Interviewer: The target is the fungal small nuclear ribonucleoprotein Sm D2, with this sequence: MVDAKIQELMSKPRSELTEYEVAQVEEHELTTGPLSILQTAVRSRTQVLISCRNNRKILARVKAFDRHCNMVLENAKEMWTETPRLSNGSMGRKVNKDRFISKLFLRGDSVILVLLS

The starting binder is an antibody Fv: VH: DVQLQESGPSLVKPSQTLSLTCSVTGDSVSNNDWSWIRKFPGNRLEYMGFVLSTGTTYYNPSLKSRISITRDTSKNQYYLDLNSVTTEDTATYYCANLLLDYWGQGTLVTVSA VL: DIVLTQSPATLSVTPGNSVSLSCRASQSIVNALHWYQQKSHESPRLLIKYTSTLVSGIPSRFSGSGSGTDFTLSINSVETEDFGMYFCQQMFKIPLTFGGGTKLEIK

Folding the sequences together gives this model.
Amino acid sequence: MVDAKIQELMSKPRSELTEYEVAQVEEHELTTGPLSILQTAVRSRTQVLISCRNNRKILARVKAFDRHCNMVLENAKEMWTETPRLSNGSMGRKVNKDRFISKLFLRGDSVILVLLS
Amino acid sequence: DVQLQESGPSLVKPSQTLSLTCSVTGDSVSNNDWSWIRKFPGNRLEYMGFVLSTGTTYYNPSLKSRISITRDTSKNQYYLDLNSVTTEDTATYYCANLLLDYWGQGTLVTVSA
Amino acid sequence: DIVLTQSPATLSVTPGNSVSLSCRASQSIVNALHWYQQKSHESPRLLIKYTSTLVSGIPSRFSGSGSGTDFTLSINSVETEDFGMYFCQQMFKIPLTFGGGTKLEIK
Repeated sequence: MVDAKIQELMSKPRSELTEYEVAQVEEHELTTGPLSILQTAVRSRTQVLISCRNNRKILARVKAFDRHCNMVLENAKEMWTETPRLSNGSMGRKVNKDRFISKLFLRGDSVILVLLS
Repeated sequence: DVQLQESGPSLVKPSQTLSLTCSVTGDSVSNNDWSWIRKFPGNRLEYMGFVLSTGTTYYNPSLKSRISITRDTSKNQYYLDLNSVTTEDTATYYCANLLLDYWGQGTLVTVSA
Repeated sequence: DIVLTQSPATLSVTPGNSVSLSCRASQSIVNALHWYQQKSHESPRLLIKYTSTLVSGIPSRFSGSGSGTDFTLSINSVETEDFGMYFCQQMFKIPLTFGGGTKLEIK
């Protein structure tokens, strides 16, 4: 079946996979990984911690989601870091940033980890 | 590749603070999320807590008032402080990333008078 | 807190035979269960994430299955390098928790 092919690909080192095969494994991981938690989070109305590939962290309630882990989040606290460029062209110190967003759409392909908090 | 190495005292007296350092190479400490885990005699593992790349911390409630996890980006290190230790805190301490796919080698800390 | 109960505590096996290790959660964790191996004097090594996803570089004789509260790690044709401790861990809800472990030893 489809699962048998994906299991074969996952048994190999990533260096042995083609770019297409890596994409297939990554798609499988997204659809079977954090998606399983989102249904519970919606039903329980529990706050979740979401880690994203772009180094964004989001603390929010999940209102809705789809099979691709696209999400509608409520009362989201988005957190990240920035390294500002100084006027002399050099890099400054990292600063922590956050913002509150009452309703946020999150693309599923950016999601690494979802934890109920 | 990311590498983690624990360092600190191997012997701590009861009521003191246990302080450990995790040195990170191959990545910046500010670019990832980092954990402390310990393994007791008898092979029981405990997830102690983690710090996000943004500095936000999450601690195991069993340790809440005693534990602190901090970072120093200039040294590329993160730290565990565990206050008011007892002999029950004797364990091997590991640093790891939040996803637990990179682990340090572990360091045994004995709490004894 | 979510309690993970592993059984058996010790499993003796002759190399070449197959084994199954059990992990049961005190409440549903859906599929958010990971498996680790720890050999003597080594750090834990992640084998399987999210029940059944084999980590890159881990031999295909390892596989995982289950859902909800009942999970299984299977090792097909155990090799001498496989002896050691095996732990399950839930990546579902804070605080993160581990099972008590199963020792796999030579018969």

Where is the site?

Designer: It spans a helical patch around Ile37 and strands bearing hydrophobic Leu49, Leu113, Leu115 and Leu116, along with charged Lys57 and Lys94. Binder residues are marked VH or VL, the others are the target's, and numbering is sequential along each chain. All structures and binding effects are computed rather than measured, and could be mistaken.

Interviewer: Would I regret ordering VH tyrosine 58 to serine with VL methionine 91 to isoleucine?

Designer: Probably; predicted binding gets far worse. In the starting design, VH Tyr58 in CDR-H2 rests against Leu49, and VL Met91 in CDR-L3 against Leu113 and Leu115. The mutant cannot be placed reliably, so neither replacement can be singled out.

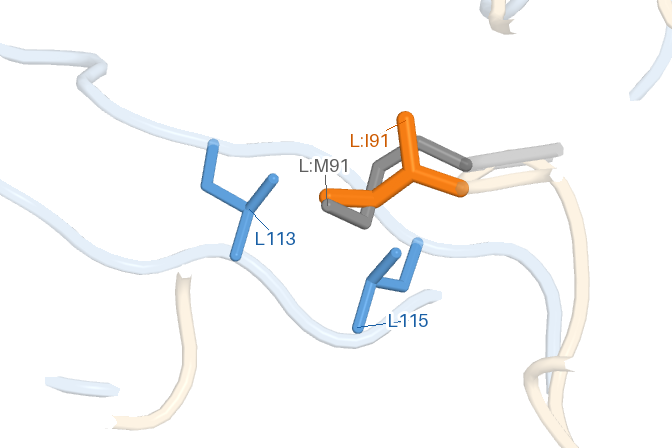
VL methionine 91 to isoleucine, with the old side chain gray, the new one orange, and target Leu113 and Leu115 blue. Dashes in these pictures mark polar contacts in a single prediction; the text counts only contacts that most of the models share.

Interviewer: Do VL valine 30 to alanine and VL lysine 93 to serine render the binder less effective?

Designer: No; it should bind about equally well. The shorter side chains still meet Ser36 and Leu116 respectively, though VH Leu98 leaves Leu113. Neither is kept.

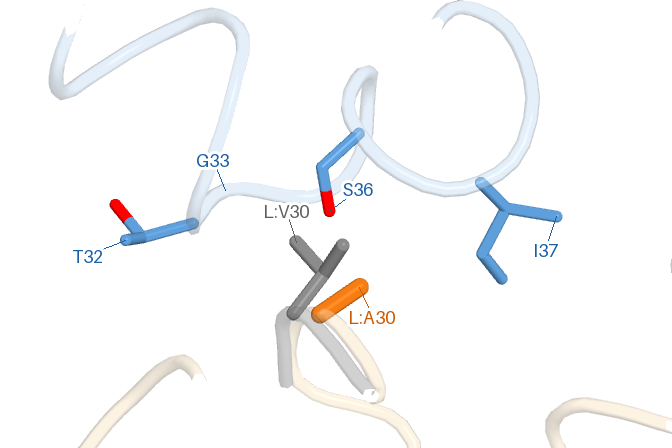
VL valine 30 to alanine near target Ser36 and Ile37, with the old binder laid onto the new pose.

Interviewer: Could VL threonine 53 to valine weaken the interaction?

Designer: Unlikely; it is predicted to stay similar. Neither side chain at this CDR-L2 position makes lasting contact with the target.

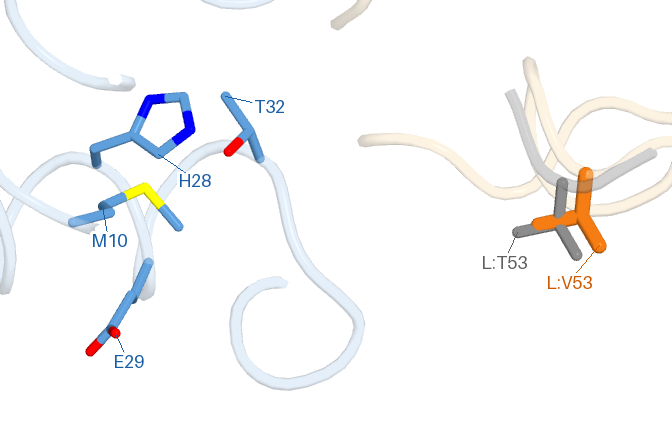
VL threonine 53 to valine, with target His28, Glu29 and Thr32.

Interviewer: If VH serine 53 to asparagine and VH threonine 54 to valine went in, would the complex be more or less stable?

Designer: More stable, by prediction, and this mutant becomes the running best. In CDR-H2, VH Ser53 only grazes the target, whereas asparagine's longer amide hydrogen-bonds to Lys57 and the Asn55 backbone. VH Val54 preserves threonine's packing against Met79 and Trp80 and its backbone hydrogen bond to Asn96. The new bonds may explain the gain, but the replacements come together, so credit is uncertain.

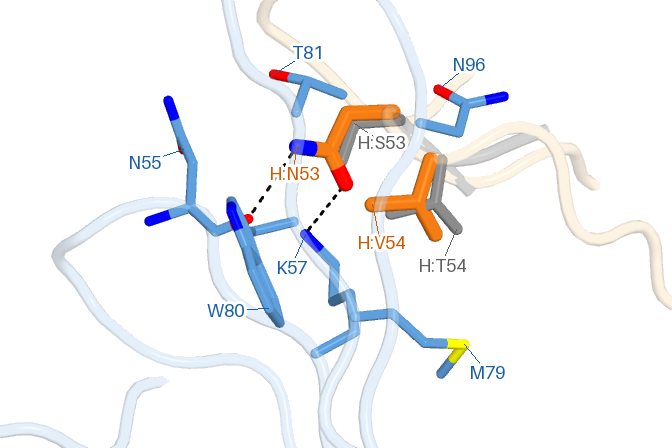
VH serine 53 to asparagine and threonine 54 to valine, with target Asn55, Lys57, Met79, Trp80 and Asn96.

Interviewer: Will the target be bound less tightly after VH asparagine 31 to aspartate?

Designer: No, about equally tightly, as modelled. This CDR-H1 residue trades a hydrogen bond to Lys94 for a salt bridge, whose benefit may be offset by the cost of shedding water. Asparagine stays.

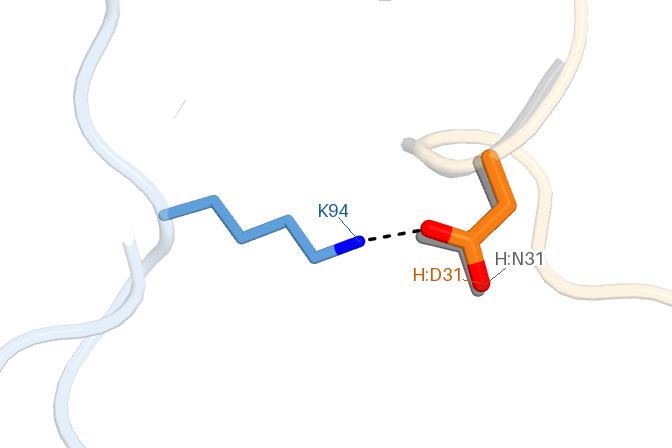
VH asparagine 31 to aspartate beside target Lys94.

Interviewer: Is VL valine 30 to glycine something I'd regret ordering?

Designer: No, it improves predicted binding and joins the running best. Valine in CDR-L1 leans on Ser36 and Ile37, while glycine only brushes Thr32, Gly33 and Ser36. However, VL Ser28 now hydrogen-bonds to the Thr31 backbone, VL Asn31 meets Pro34, and framework VL Ser67 meets Thr32. Removing the side chain plausibly lets the loop settle closer. Alanine gave no gain in its paired mutant, so glycine's backbone freedom may matter too.

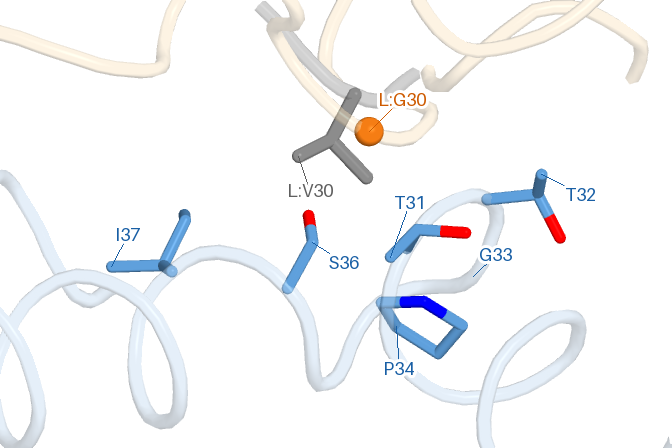
VL valine 30 to glycine, with target Thr31, Thr32, Pro34 and Ser36.

Interviewer: Do VH leucine 52 to valine and VH valine 54 to isoleucine make the binder less effective?

Designer: Yes, less effective in the prediction. Shortened VH Val52 keeps Lys57 but loses Leu49, VH Ile54 exchanges Lys57 for Thr81, and VH Leu99 comes off Leu113. Poorer coverage of the target's leucines may be the cost.

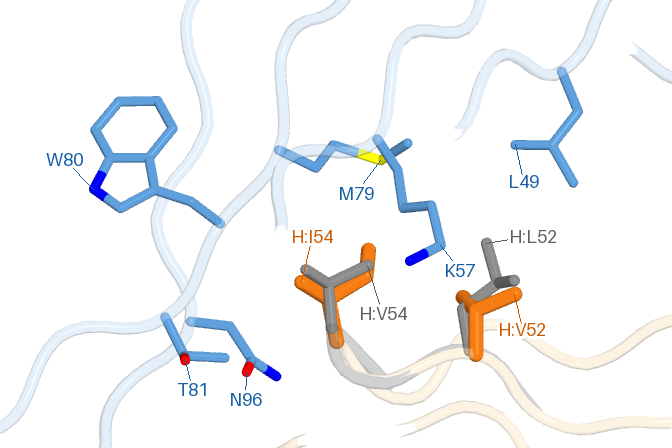
VH leucine 52 to valine and valine 54 to isoleucine, with target Leu49, Lys57 and Thr81.

Interviewer: Could VH tyrosine 58 to leucine with VH leucine 99 to tryptophan weaken the interaction?

Designer: Yes, it is expected to. VH Leu58 hardly reaches Leu49. In CDR-H3, VH Trp99 retains Leu113 and adds Ile112, and VL Asp70 gains a hydrogen bond to the Met1 backbone, but VL Leu96 loses Leu115. The bulky ring may disturb neighbouring packing.

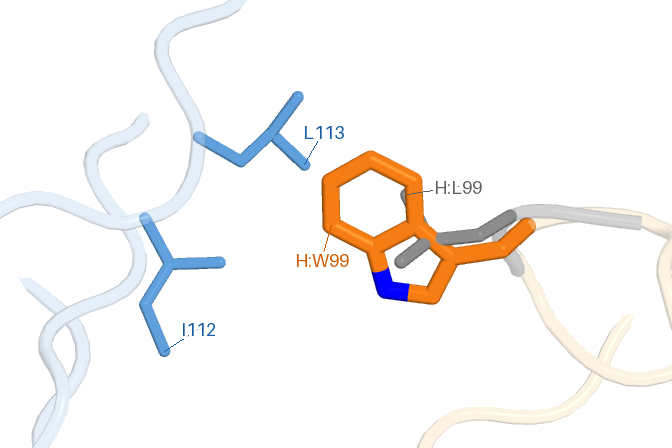
VH leucine 99 to tryptophan beside target Ile112 and Leu113.

Interviewer: With VH phenylalanine 50 to tyrosine and VL asparagine 31 to phenylalanine, would the complex be more or less stable?

Designer: Less stable, as computed. VH Tyr50 largely withdraws from Leu49, and VH Tyr58 loses it too, perhaps because the added hydroxyl suits that greasy patch poorly. VL Phe31 adds Gly33 to Pro34 and VL Lys93 reaches Ser117, but VL Ser67 leaves Thr32. Either replacement could be responsible.

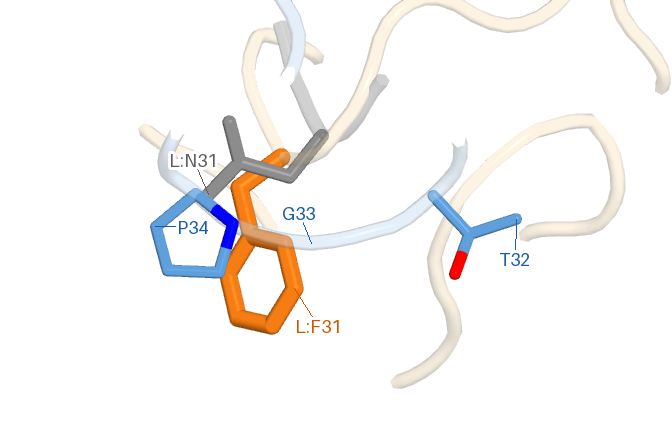
VL asparagine 31 to phenylalanine near target Thr32, Gly33 and Pro34.

Interviewer: Will the target be held less tightly after VH serine 30 to glycine and VH leucine 99 to proline?

Designer: Yes, far less tightly, the prediction says. Beforehand, VH Ser30 skims Lys94 and VH Leu99 covers Leu113; afterwards there is no trustworthy binding arrangement. Proline's rigid backbone could distort CDR-H3, though glycine could also loosen CDR-H1.

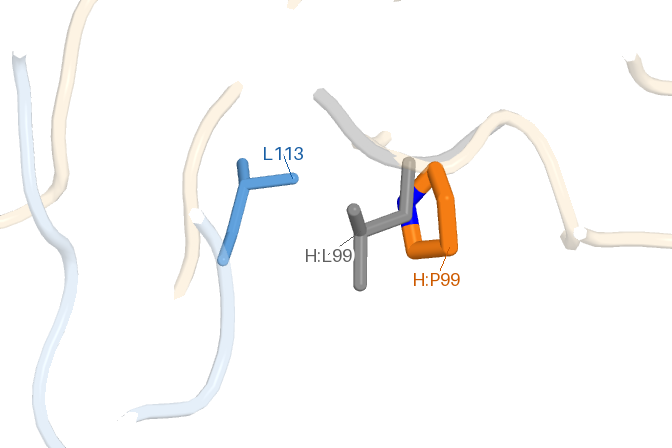
VH leucine 99 to proline near target Leu113, with the mutant laid onto the earlier design's pose.

Interviewer: Would I regret ordering VH serine 30 to glutamate with VL phenylalanine 92 to valine?

Designer: Not really; predicted binding is about unchanged. Glutamate lies more fully against Lys94. In CDR-L3, valine gives up Ser36 but keeps Ile37, Leu116 and the backbone hydrogen bond to Leu116. Packing elsewhere on Thr32, Leu113 and Leu115 lapses. Neither is kept.

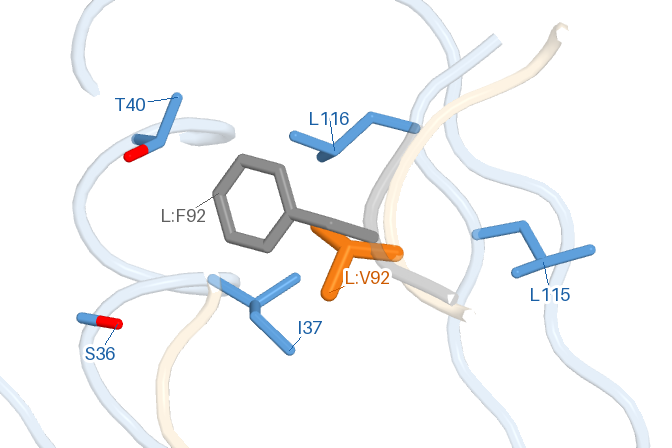
VL phenylalanine 92 to valine, with target Ser36, Ile37 and Leu116.

Interviewer: Does VH leucine 99 to lysine render the binder less effective?

Designer: No; it is modelled as about equally effective. Lysine abandons Leu113 and just grazes Ile112, while VL Leu96 loses Leu115. Leucine's packing here seems dispensable, though the running best retains it.

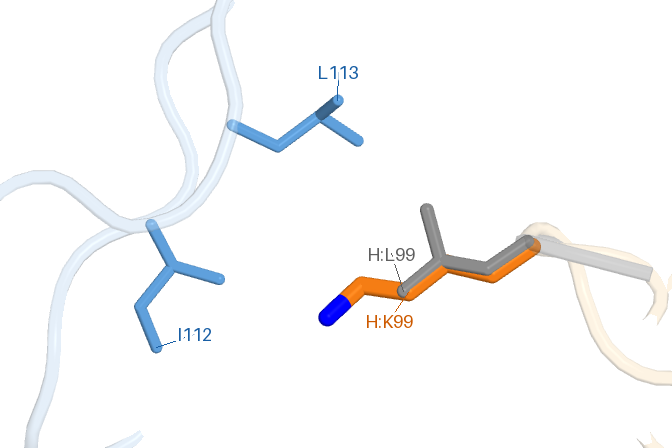
VH leucine 99 to lysine near target Ile112 and Leu113.

Interviewer: Could VH asparagine 31 to aspartate weaken the interaction in the present running best?

Designer: Unlikely; predicted binding stays similar. A salt bridge again replaces the hydrogen bond to Lys94, and VH Leu99 slips off Leu113. The charge brings no evident benefit.

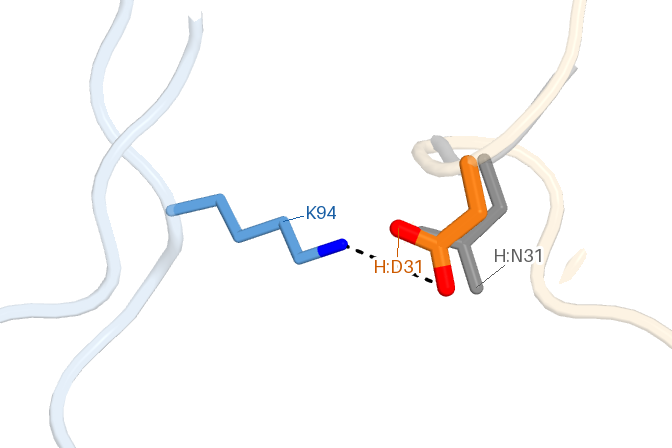
VH asparagine 31 to aspartate, with target Lys94.

Interviewer: If VL threonine 51 to alanine went in, would the complex be more or less stable?

Designer: About equally stable, by prediction. This CDR-L2 position has no persistent target contact either way, although VL Leu96 loses Leu115.

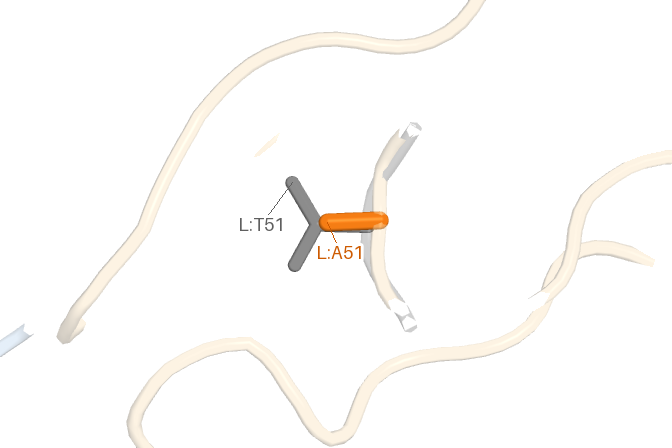
VL threonine 51 to alanine, with no target residue close enough to draw.

Interviewer: Will the target be bound less tightly after VH tyrosine 58 to serine and VH leucine 99 to isoleucine?

Designer: No, about equally tightly, as computed. Serine lets go of Leu49, and isoleucine scarcely reaches Leu113. Since VH Ser58 is tolerated here, suspicion for the first mutant's large drop shifts toward VL Ile91, although the backgrounds differ.

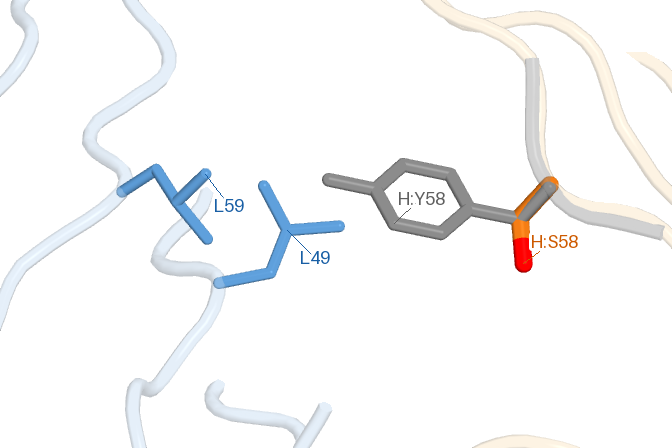
VH tyrosine 58 to serine near target Leu49 and Leu59.

Interviewer: Is VH phenylalanine 50 to glycine with VH tyrosine 58 to proline an order I'd regret?

Designer: Probably; predicted binding gets worse. Both rings lie against Leu49, and neither successor engages the target. VL Leu96 also loses Leu115. Uncovering Leu49 may be the cause, or glycine and proline may unsettle CDR-H2.

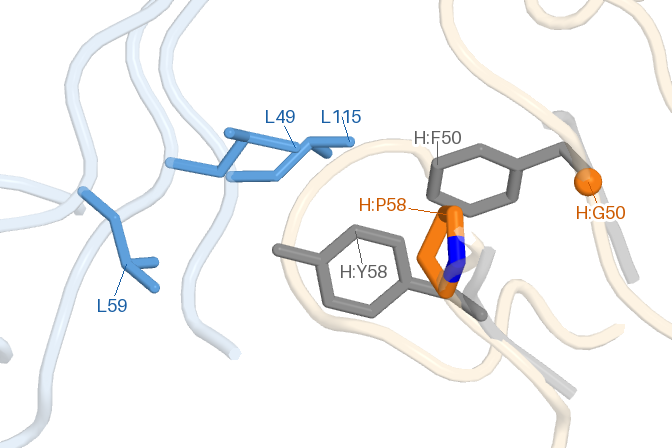
VH phenylalanine 50 to glycine and tyrosine 58 to proline, with target Leu49, Leu59 and Leu115.

Interviewer: Does VL phenylalanine 92 to valine alone make the binder less effective?

Designer: No; it is expected to bind about as well. The Ser36 contact goes, as does some packing elsewhere on Lys57, Leu113 and Thr32. Valine still meets Ile37 and Leu116 and preserves the backbone bond, which apparently suffices.

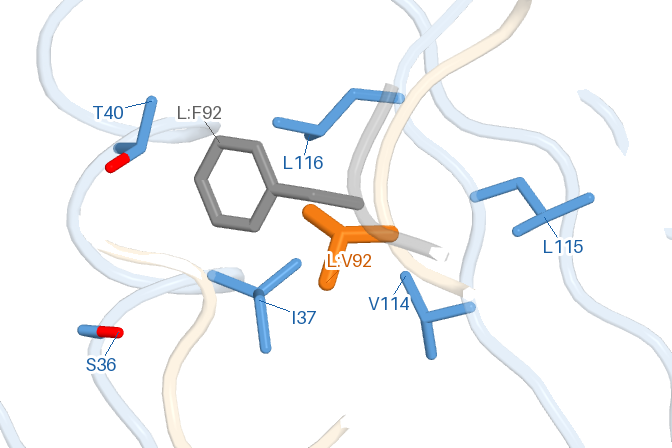
VL phenylalanine 92 to valine near target Ser36, Ile37 and Leu116.

Interviewer: Could VH tyrosine 58 to asparagine weaken the interaction?

Designer: Unlikely; it is predicted to stay similar. Asparagine loses the contact with Leu49, and VL Ile94 leaves Ser117, suggesting that this tyrosine's ring is optional.

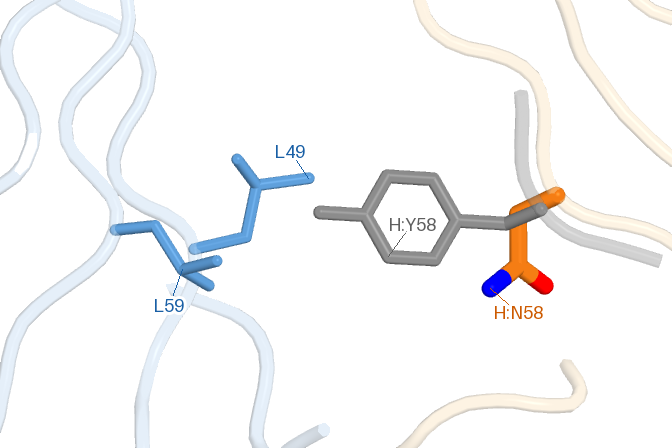
VH tyrosine 58 to asparagine near target Leu49 and Leu59.

Interviewer: Which design is best overall?

Designer: The one carrying VH serine 53 to asparagine, VH threonine 54 to valine and VL valine 30 to glycine. It is predicted to bind far better than the start, with a confidently modelled interface.

Its sequence is: VH: DVQLQESGPSLVKPSQTLSLTCSVTGDSVSNNDWSWIRKFPGNRLEYMGFVLNVGTTYYNPSLKSRISITRDTSKNQYYLDLNSVTTEDTATYYCANLLLDYWGQGTLVTVSA VL: DIVLTQSPATLSVTPGNSVSLSCRASQSIGNALHWYQQKSHESPRLLIKYTSTLVSGIPSRFSGSGSGTDFTLSINSVETEDFGMYFCQQMFKIPLTFGGGTKLEIK

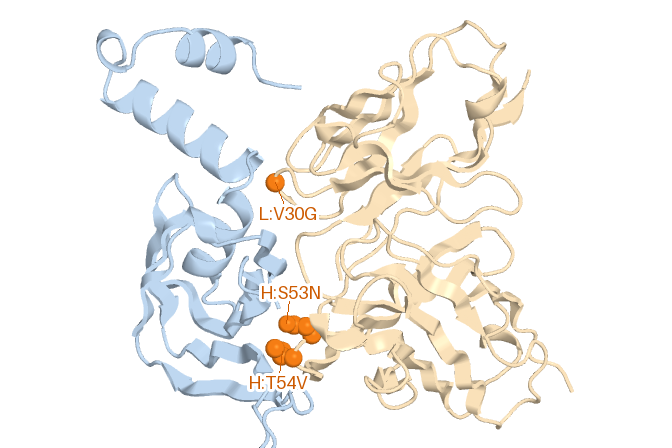
The final complex, with the target pale blue, the binder pale orange, and side chains that differ from the start as orange spheres.

Interviewer: What does this target want from a binder?

Designer: The predictions favor hydrophobic cover for Leu49 from VH Phe50 and VH Leu52, with polar partners for Lys57. VH Asp33, never varied, supplies a salt bridge there, and VH Asn53 adds hydrogen bonding, favored together with VH Val54 against Met79 and Trp80. At the helical patch, they favor glycine at VL 30.

In CDR-L3, VL Met91 covers Leu115, while VL 92 and VL Ile94 bond backbone to backbone with Leu116. Either phenylalanine or valine serves at VL 92. VH 58 and VH 99 tolerate several side chains, and negative charge near Lys94 brings no clear gain.

The predictions caution against shrinking VH 50 or VH 52, a hydroxyl at VH 50, proline or tryptophan at VH 99, and isoleucine at VL 91. Each warning comes from a paired mutant, so the accompanying replacement may share the blame.